# Fitting a minibinder to an ImpA N-terminal domain

The binder covers a mostly helical surface, rich in leucine and alanine and edged with charged residues, on an ImpA N-terminal domain-containing protein from Enterobacteriaceae. The 67-residue minibinder meets it with two helices.

Target sequence: MSMLNTLLSACQTEQEPLLVATRERVAQWGSWLQPLSGQSPAGEDPGYDDDFQQMREEVNKLSGADTELICRLAEKLLTTTAKDIRVATYYCRAKLHREGEQGLAEGLELLAGLLERFGP

Starting binder: MRLYFDEDGNLVIEEDDDDDDDEGFREALRILYEAIQALRGGKRISKRRIRSIFRLAPLLYRYRKRR

A model of the two together, with the target as the first chain:
């Protein structure tokens, strides 16, 4: 049975219209959620990737951090290198700083999509 | 792994030796979707809940790699 049915069971039926809308917004992410080419659809651990290291250094600043740079690096990593949950989390934090709770909602939709498609 | 909120509202993450991580994964997705629906519905989310969400993803990364 699909993950959709599992999520609906966990999220309660009275919330179904919002859940459907959330699924549609997740689908609009396009290449951010498409499998990467190659042997692994989620890519390889980006731990030694220069972009990943640069993003982590920027996130650790928090005060004065270049949140636009964090978003650009996250997009590059997620669309070309790895569907990495840590990258998506840093993206969520950057979106929260840039766009408030609406940016957080967008980031969480991406994170949920990554977990659903590339999770266990 | 088991995920729940304690009596004070803190997210508790319990790791165990059981190889069945599907329940923890489903709980993590439920938490994310509930947060998304609250934000899209115009409800505010507490700072405590936001902190819990940001702690969740690194832990799921460890369990995802093991599977």
């Amino acid at each position: 049975m699909s993950m959709l049915n599992t999520l609906l069971s966990a999220c309660q039926t009275e919330q179904e219209p919002l859940l459907v809308a959330t699924r549609e917004r997740v689908a609009q992410w396009g290449s951010w959620l498409q499998p990467l080419s190659g042997q692994s659809p989620a890519g390889e651990d980006p731990g030694y990737d220069d972009d990943f290291q640069q993003m982590r250094e920027e996130v650790n600043k928090l005060s004065g951090a270049d949140t636009e740079l964090i978003c650009r690096l996250a997009e590059k990593l997620l669309t070309t290198t790895a569907k990495d949950i840590r990258v998506a989390t840093y993206y969520c934090r950057a979106k929260l700083h840039r766009e408030g709770e609406q940016g957080l909602a967008e980031g969480l939709e991406l994170l949920a999509g990554l977990l659903e498609r590339f999770g266990p | 792994m088991r995920l729940y909120f304690d009596e004070d509202g803190n997210l508790v993450i319990e790791e165990d030796d059981d190889d069945d991580d599907d329940e923890g994964f489903r709980e993590a997705l439920r938490i994310l979707y509930e947060a998304i629906q609250a934000l899209r519905g115009g409800k505010r989310i507490s700072k405590r809940r936001i902190r819990s969400i940001f702690r969740l993803a690194p832990l799921l990364y460890r369990y995802r790699k093991r599977r």

All structures and binding effects here are computed, and none has been measured. Each mutant is made from and compared with the template, the best design so far. Replacements are always in the binder, and carry forward only when a mutant becomes the template.

## The nonpolar center and its borders

What do R30L, L32S, R44G and I50R do together?

They are predicted to impair binding severely, leaving no reliable pose. In the template, L32 rests against target L111 and A112, and I50 against target L104. Small, polar serine and charged arginine probably suit these greasy surfaces poorly.

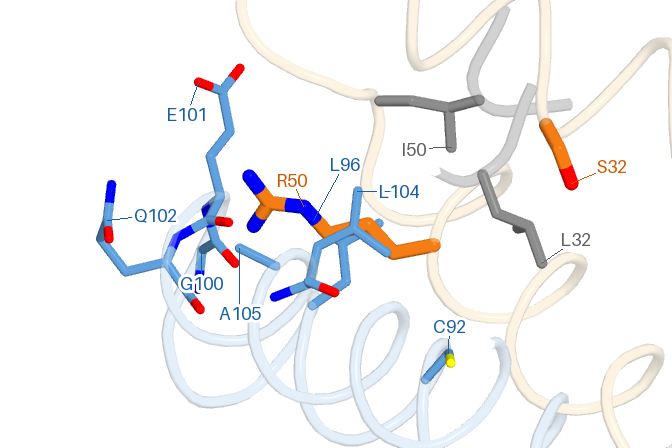
I50R and L32S overlaid on the earlier pose with target L96 and L104 (old side chains gray, new orange, target residues blue). These views use one predicted model apiece and draw its polar contacts as dashes; only those that persist from model to model count as bonds in the text.

How do P58A and Y61H fare in helix 2?

The pair is predicted to improve binding, and this mutant becomes the template. H61 keeps tyrosine's hydrogen bond to target R86 and adds contact with target I85, while binder F54 gains target T89. Position 58 makes no steady contact either way, but removing proline may steady the helix.

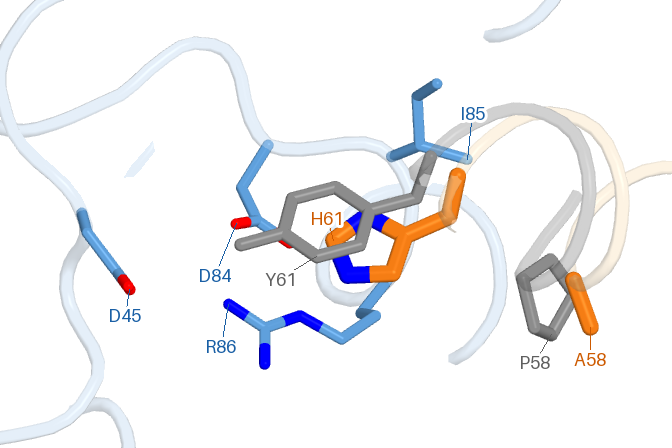
Y61H and P58A with target I85 and R86.

What follows from R26L, L29T, I45P and F54H?

Predicted binding is greatly impaired, and the mutant cannot be placed confidently. Template R26 touches target M3, L29 touches target A112, and F54 lies against target T89, C92, R93 and L104. Greater polarity at 29 and 54 may weaken that packing.

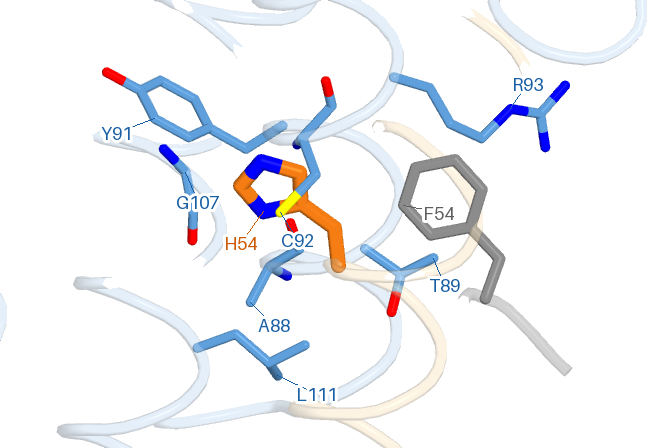
F54H overlaid on the earlier pose, with target T89, C92 and R93.

What about Q37Y, F54Y and H61A?

These are predicted to impair binding sharply, with no dependable pose. Alanine cannot make H61's hydrogen bond to target R86. The tyrosines may crowd target L18, which Q37 touches, and the site that holds F54.

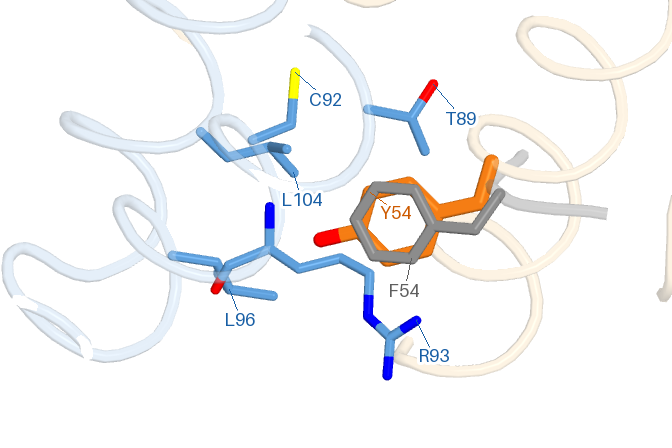
F54Y with target C92, R93 and L104.

## Along helix 1 and across to helix 2

How does the binder respond to Y33F and R64Y?

Modelled binding is severely impaired, and the pose becomes uncertain. Y33 lies against target L4, L19, T22 and A112, while R64 hydrogen-bonds to the target backbone at K83 and F118. Losing either the hydroxyl or the arginine's bonds could contribute.

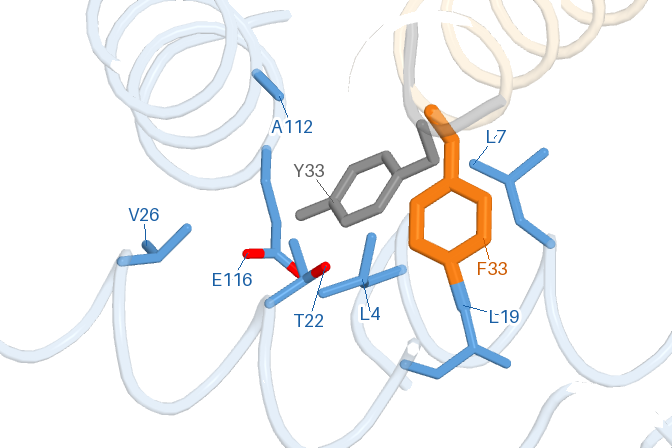
Y33F with target L19, T22 and A112.

What happens with L32M and I36Y?

They are expected to impair binding heavily, and no clear pose emerges. I36 fits against target T22, L108 and E109, where tyrosine may be too bulky. Methionine could also disturb the packing on target L111 and A112.

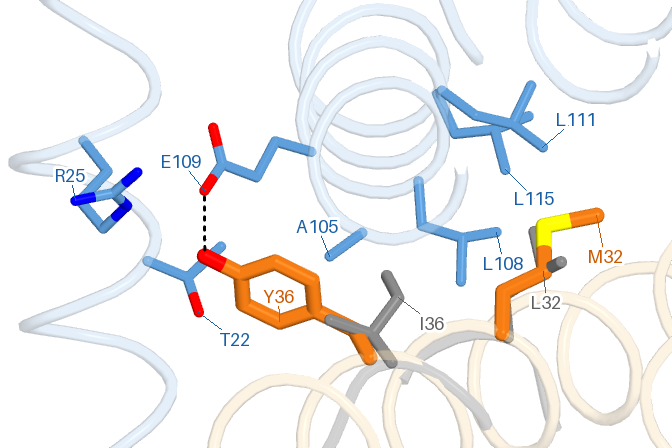
I36Y and L32M with target T22, L108 and L111.

Where do Y33R and R40E lead?

Predicted binding is badly impaired, without a trustworthy pose. R40 forms a salt bridge with target E109 and a hydrogen bond with target Q102. Glutamate would probably repel E109, despite nearby target R25, and R33 puts charge on a largely nonpolar patch.

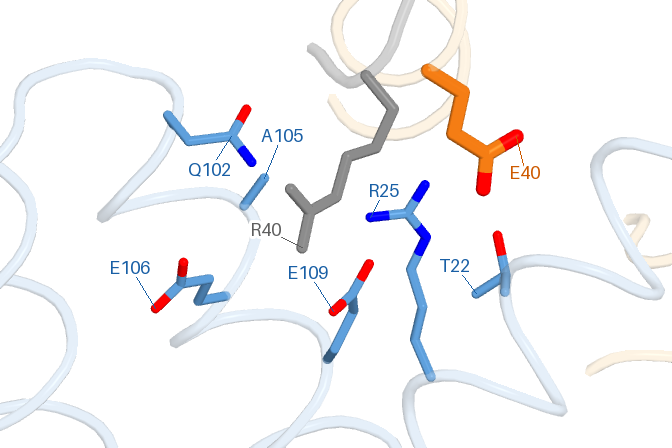
R40E overlaid on the earlier pose, with target R25, Q102 and E109.

What is the effect of L32S with I45A?

This pair is predicted to impair binding greatly, leaving the placement unresolved. I45 only grazes target E101, so losing leucine's packing on target L111 and A112 is the likelier cause.

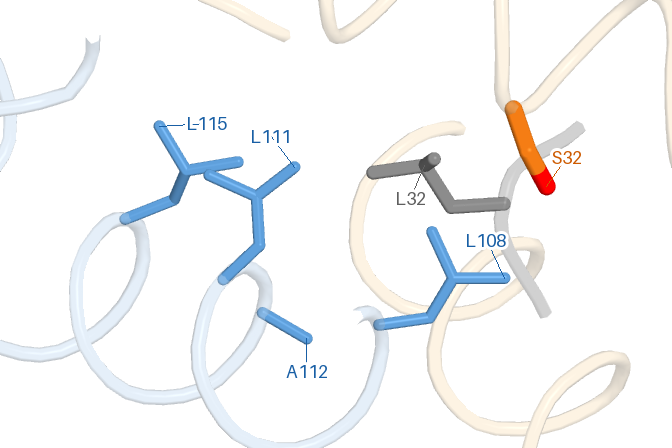
L32S with target L111 and A112.

How do D17P, L32I and L39I compare with the template?

They are predicted to improve binding and are carried forward. Position 32 stays nonpolar, keeping target L111 and trading A112 for L108. I39 retains target E101, L104 and A105, and binder I45 now rests on E101. Position 17 has no steady contact, and no replacement can be credited alone.

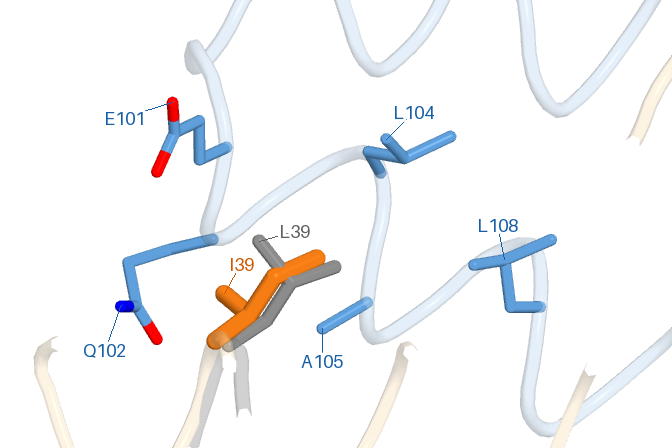
L39I with target E101, L104 and A105.

What comes of I36M and L60E?

Computed binding is strongly impaired, with no reliable pose. L60 covers target L115, a poor partner for charged glutamate. Methionine may also fit less neatly than isoleucine between target T22 and L108.

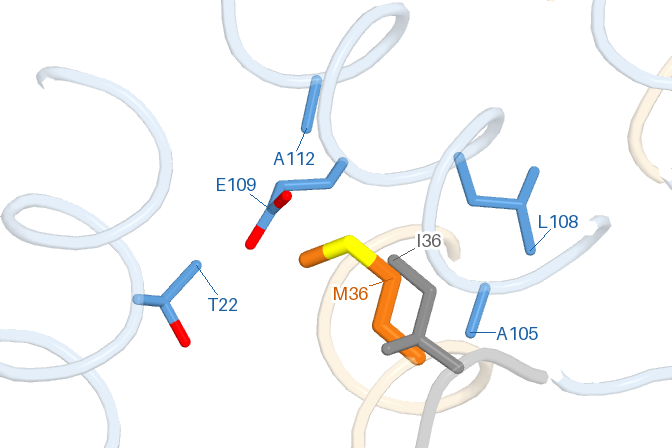
I36M with target T22, L108 and E109.

What if the replacements are R40N and R64M?

They are predicted to impair binding severely, and the binder's position is uncertain. Asparagine cannot keep the salt bridge to target E109, nor methionine the hydrogen bond to the backbone of target K83. Either loss could matter.

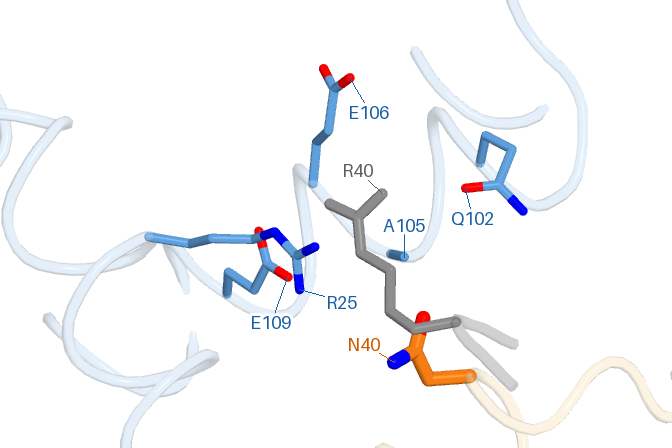
R40N overlaid on the earlier pose, with target Q102 and E109.

How do F25M, I36H and I50L turn out?

Predicted binding is greatly impaired, with no convincing pose. Template F25 covers target L115, G119 and P120, and I50 meets target L96 and L104. Both replacements there alter nonpolar shape, while H36 brings a polar ring that may fit poorly beside target L108.

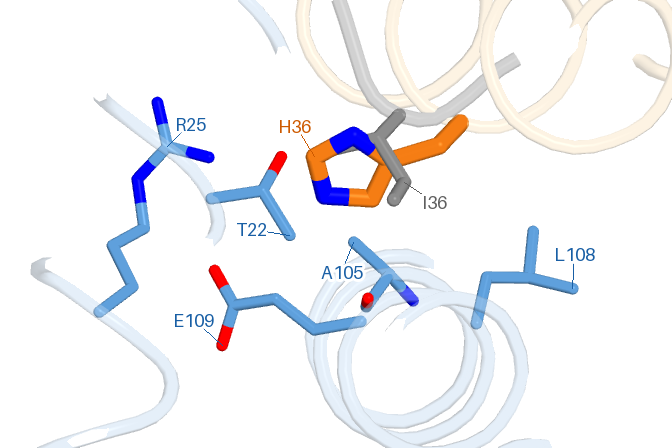
I36H with target T22, L108 and E109.

## Helix 2 and the edges of the interface

What do I39L and A57G change?

Predicted binding is about the same, so the template stays. L39 keeps isoleucine's partners and adds a backbone hydrogen bond to target Q102, while G57, like alanine, only brushes the target. Binder I45, I53 and H61 lose packing on target E101, L108 and I85 respectively, perhaps offsetting that bond.

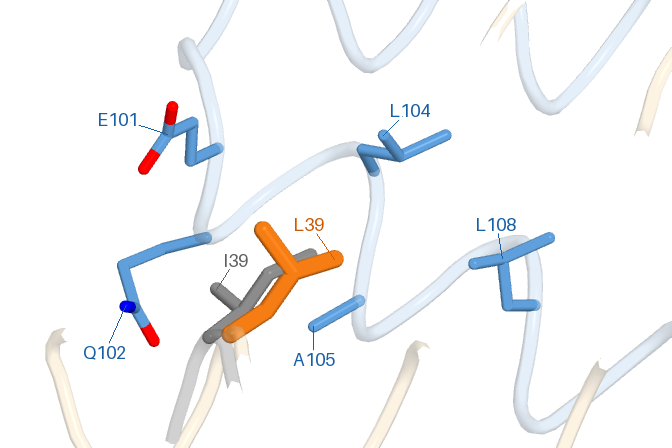
I39L with target Q102, L104 and A105.

And F54H, A57Y and L60V?

These are predicted to impair binding sharply. Y57 gains target I85, R86 and T89, and V60 keeps target L115, but H54 loses all of phenylalanine's steady contacts. The hydrogen bond from H61 to target R86 and the salt bridge from K65 to target D45 also disappear. Tyrosine's new packing apparently cannot compensate.

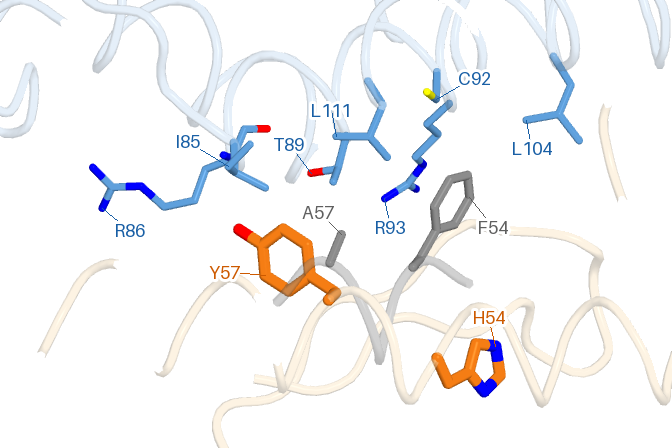
A57Y and F54H with target I85, T89 and C92.

What results from L29I, Q37I and A58M?

Binding is predicted to improve, giving a new template. I29 trades target A112 for M3. I37 gives up glutamine's hydrogen bonds but lies against target Q15, L18 and L19, and M58 reaches target R86, which alanine does not. Binder R30 and Y33 also gain target L7, so broader nonpolar coverage is a plausible reason.

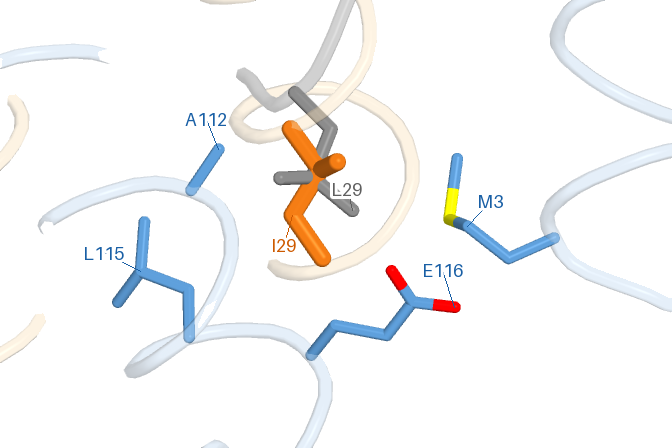
L29I with target M3, L115 and E116.

How does a mutant with K47A, A57G, R64I and R66S perform?

It is predicted to improve binding and becomes the template. I64 touches target G119, giving up arginine's hydrogen bonds to the target backbone. Positions 47 and 66 have no steady contacts, and 57 remains marginal. Elsewhere, binder F54 gains target L96 and Y63 gains target P120, which may outweigh the lost bonds.

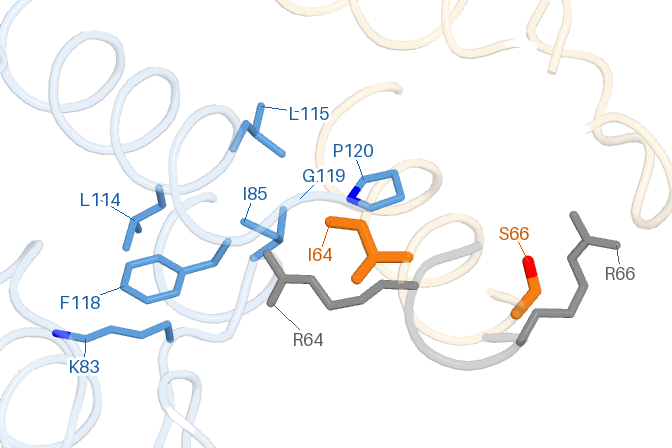
R64I and R66S with target K83, F118 and G119.

What do R44K, H61Y and I64M bring?

Modelled binding is essentially unchanged, and the template is retained. Y61 adds a hydrogen bond to target D45 and M64 adds contact with target I85, but K44 loses arginine's salt bridge to target E101. These effects may cancel.

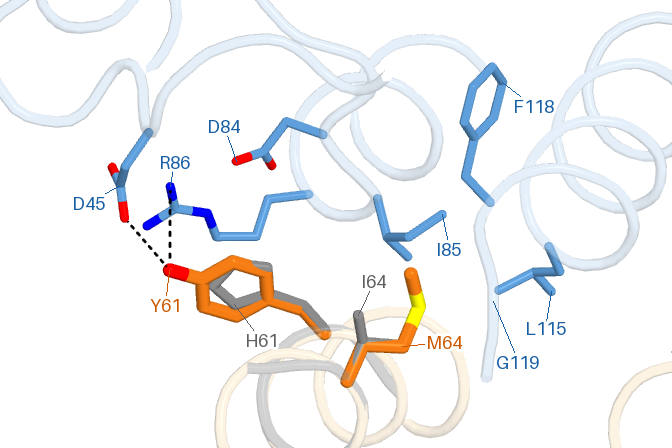
H61Y and I64M with target D45, I85 and R86.

What happens with I53L and L59F?

They are predicted to improve binding and are kept. Position 53 still only skims target L108, and 59 has no steady partner before or after. Binder I45 regains target E101, but the contacts do little to explain the result.

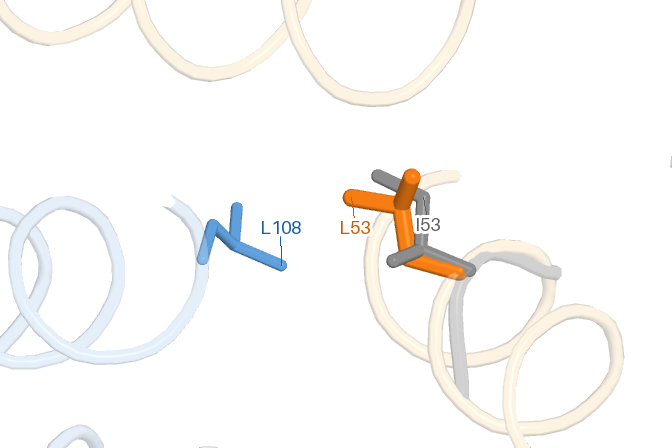
I53L with target L108.

## The whole interface

This last mutant is the best overall, predicted to bind far better than the start.

Final binder: MRLYFDEDGNLVIEEDPDDDDDEGFREAIRIIYEAIIAIRGGKRISARRIRSLFRLGMFLHRYIKSR

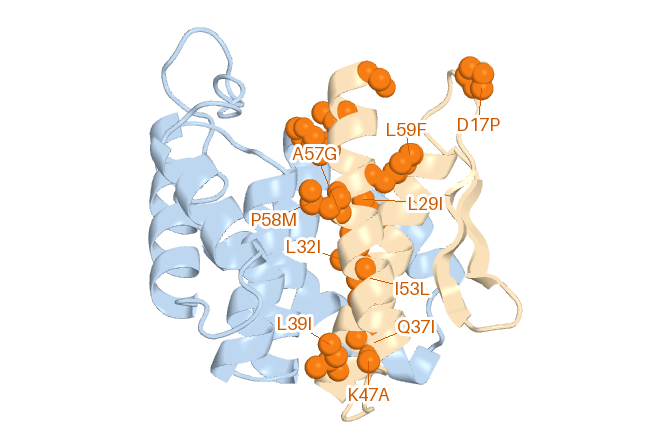
The final complex, target pale blue and binder pale orange, with side chains that differ from the start as orange spheres.

What does this target want from a binder?

On helix 1, the predictions favor branched nonpolar side chains, with isoleucine at 29, 32, 36, 37 and 39 covering the target's leucines. F25 and Y33 add aromatic packing, and Y33 hydrogen-bonds to target R23 and E116. At the rim, R40 supplies a positive partner for target E109.

On helix 2, they favor F54 against target C92, L96 and L104, supported by nonpolar residues at 50, 58, 60 and 64. Position 61 suits histidine or tyrosine, rings that can hydrogen-bond to target R86.

The predictions disfavor polar or charged replacements at 32, 50, 54 and 60, rings at 36, and losing Y33 or R40. Because every mutant combines replacements, these preferences for individual positions remain inferences.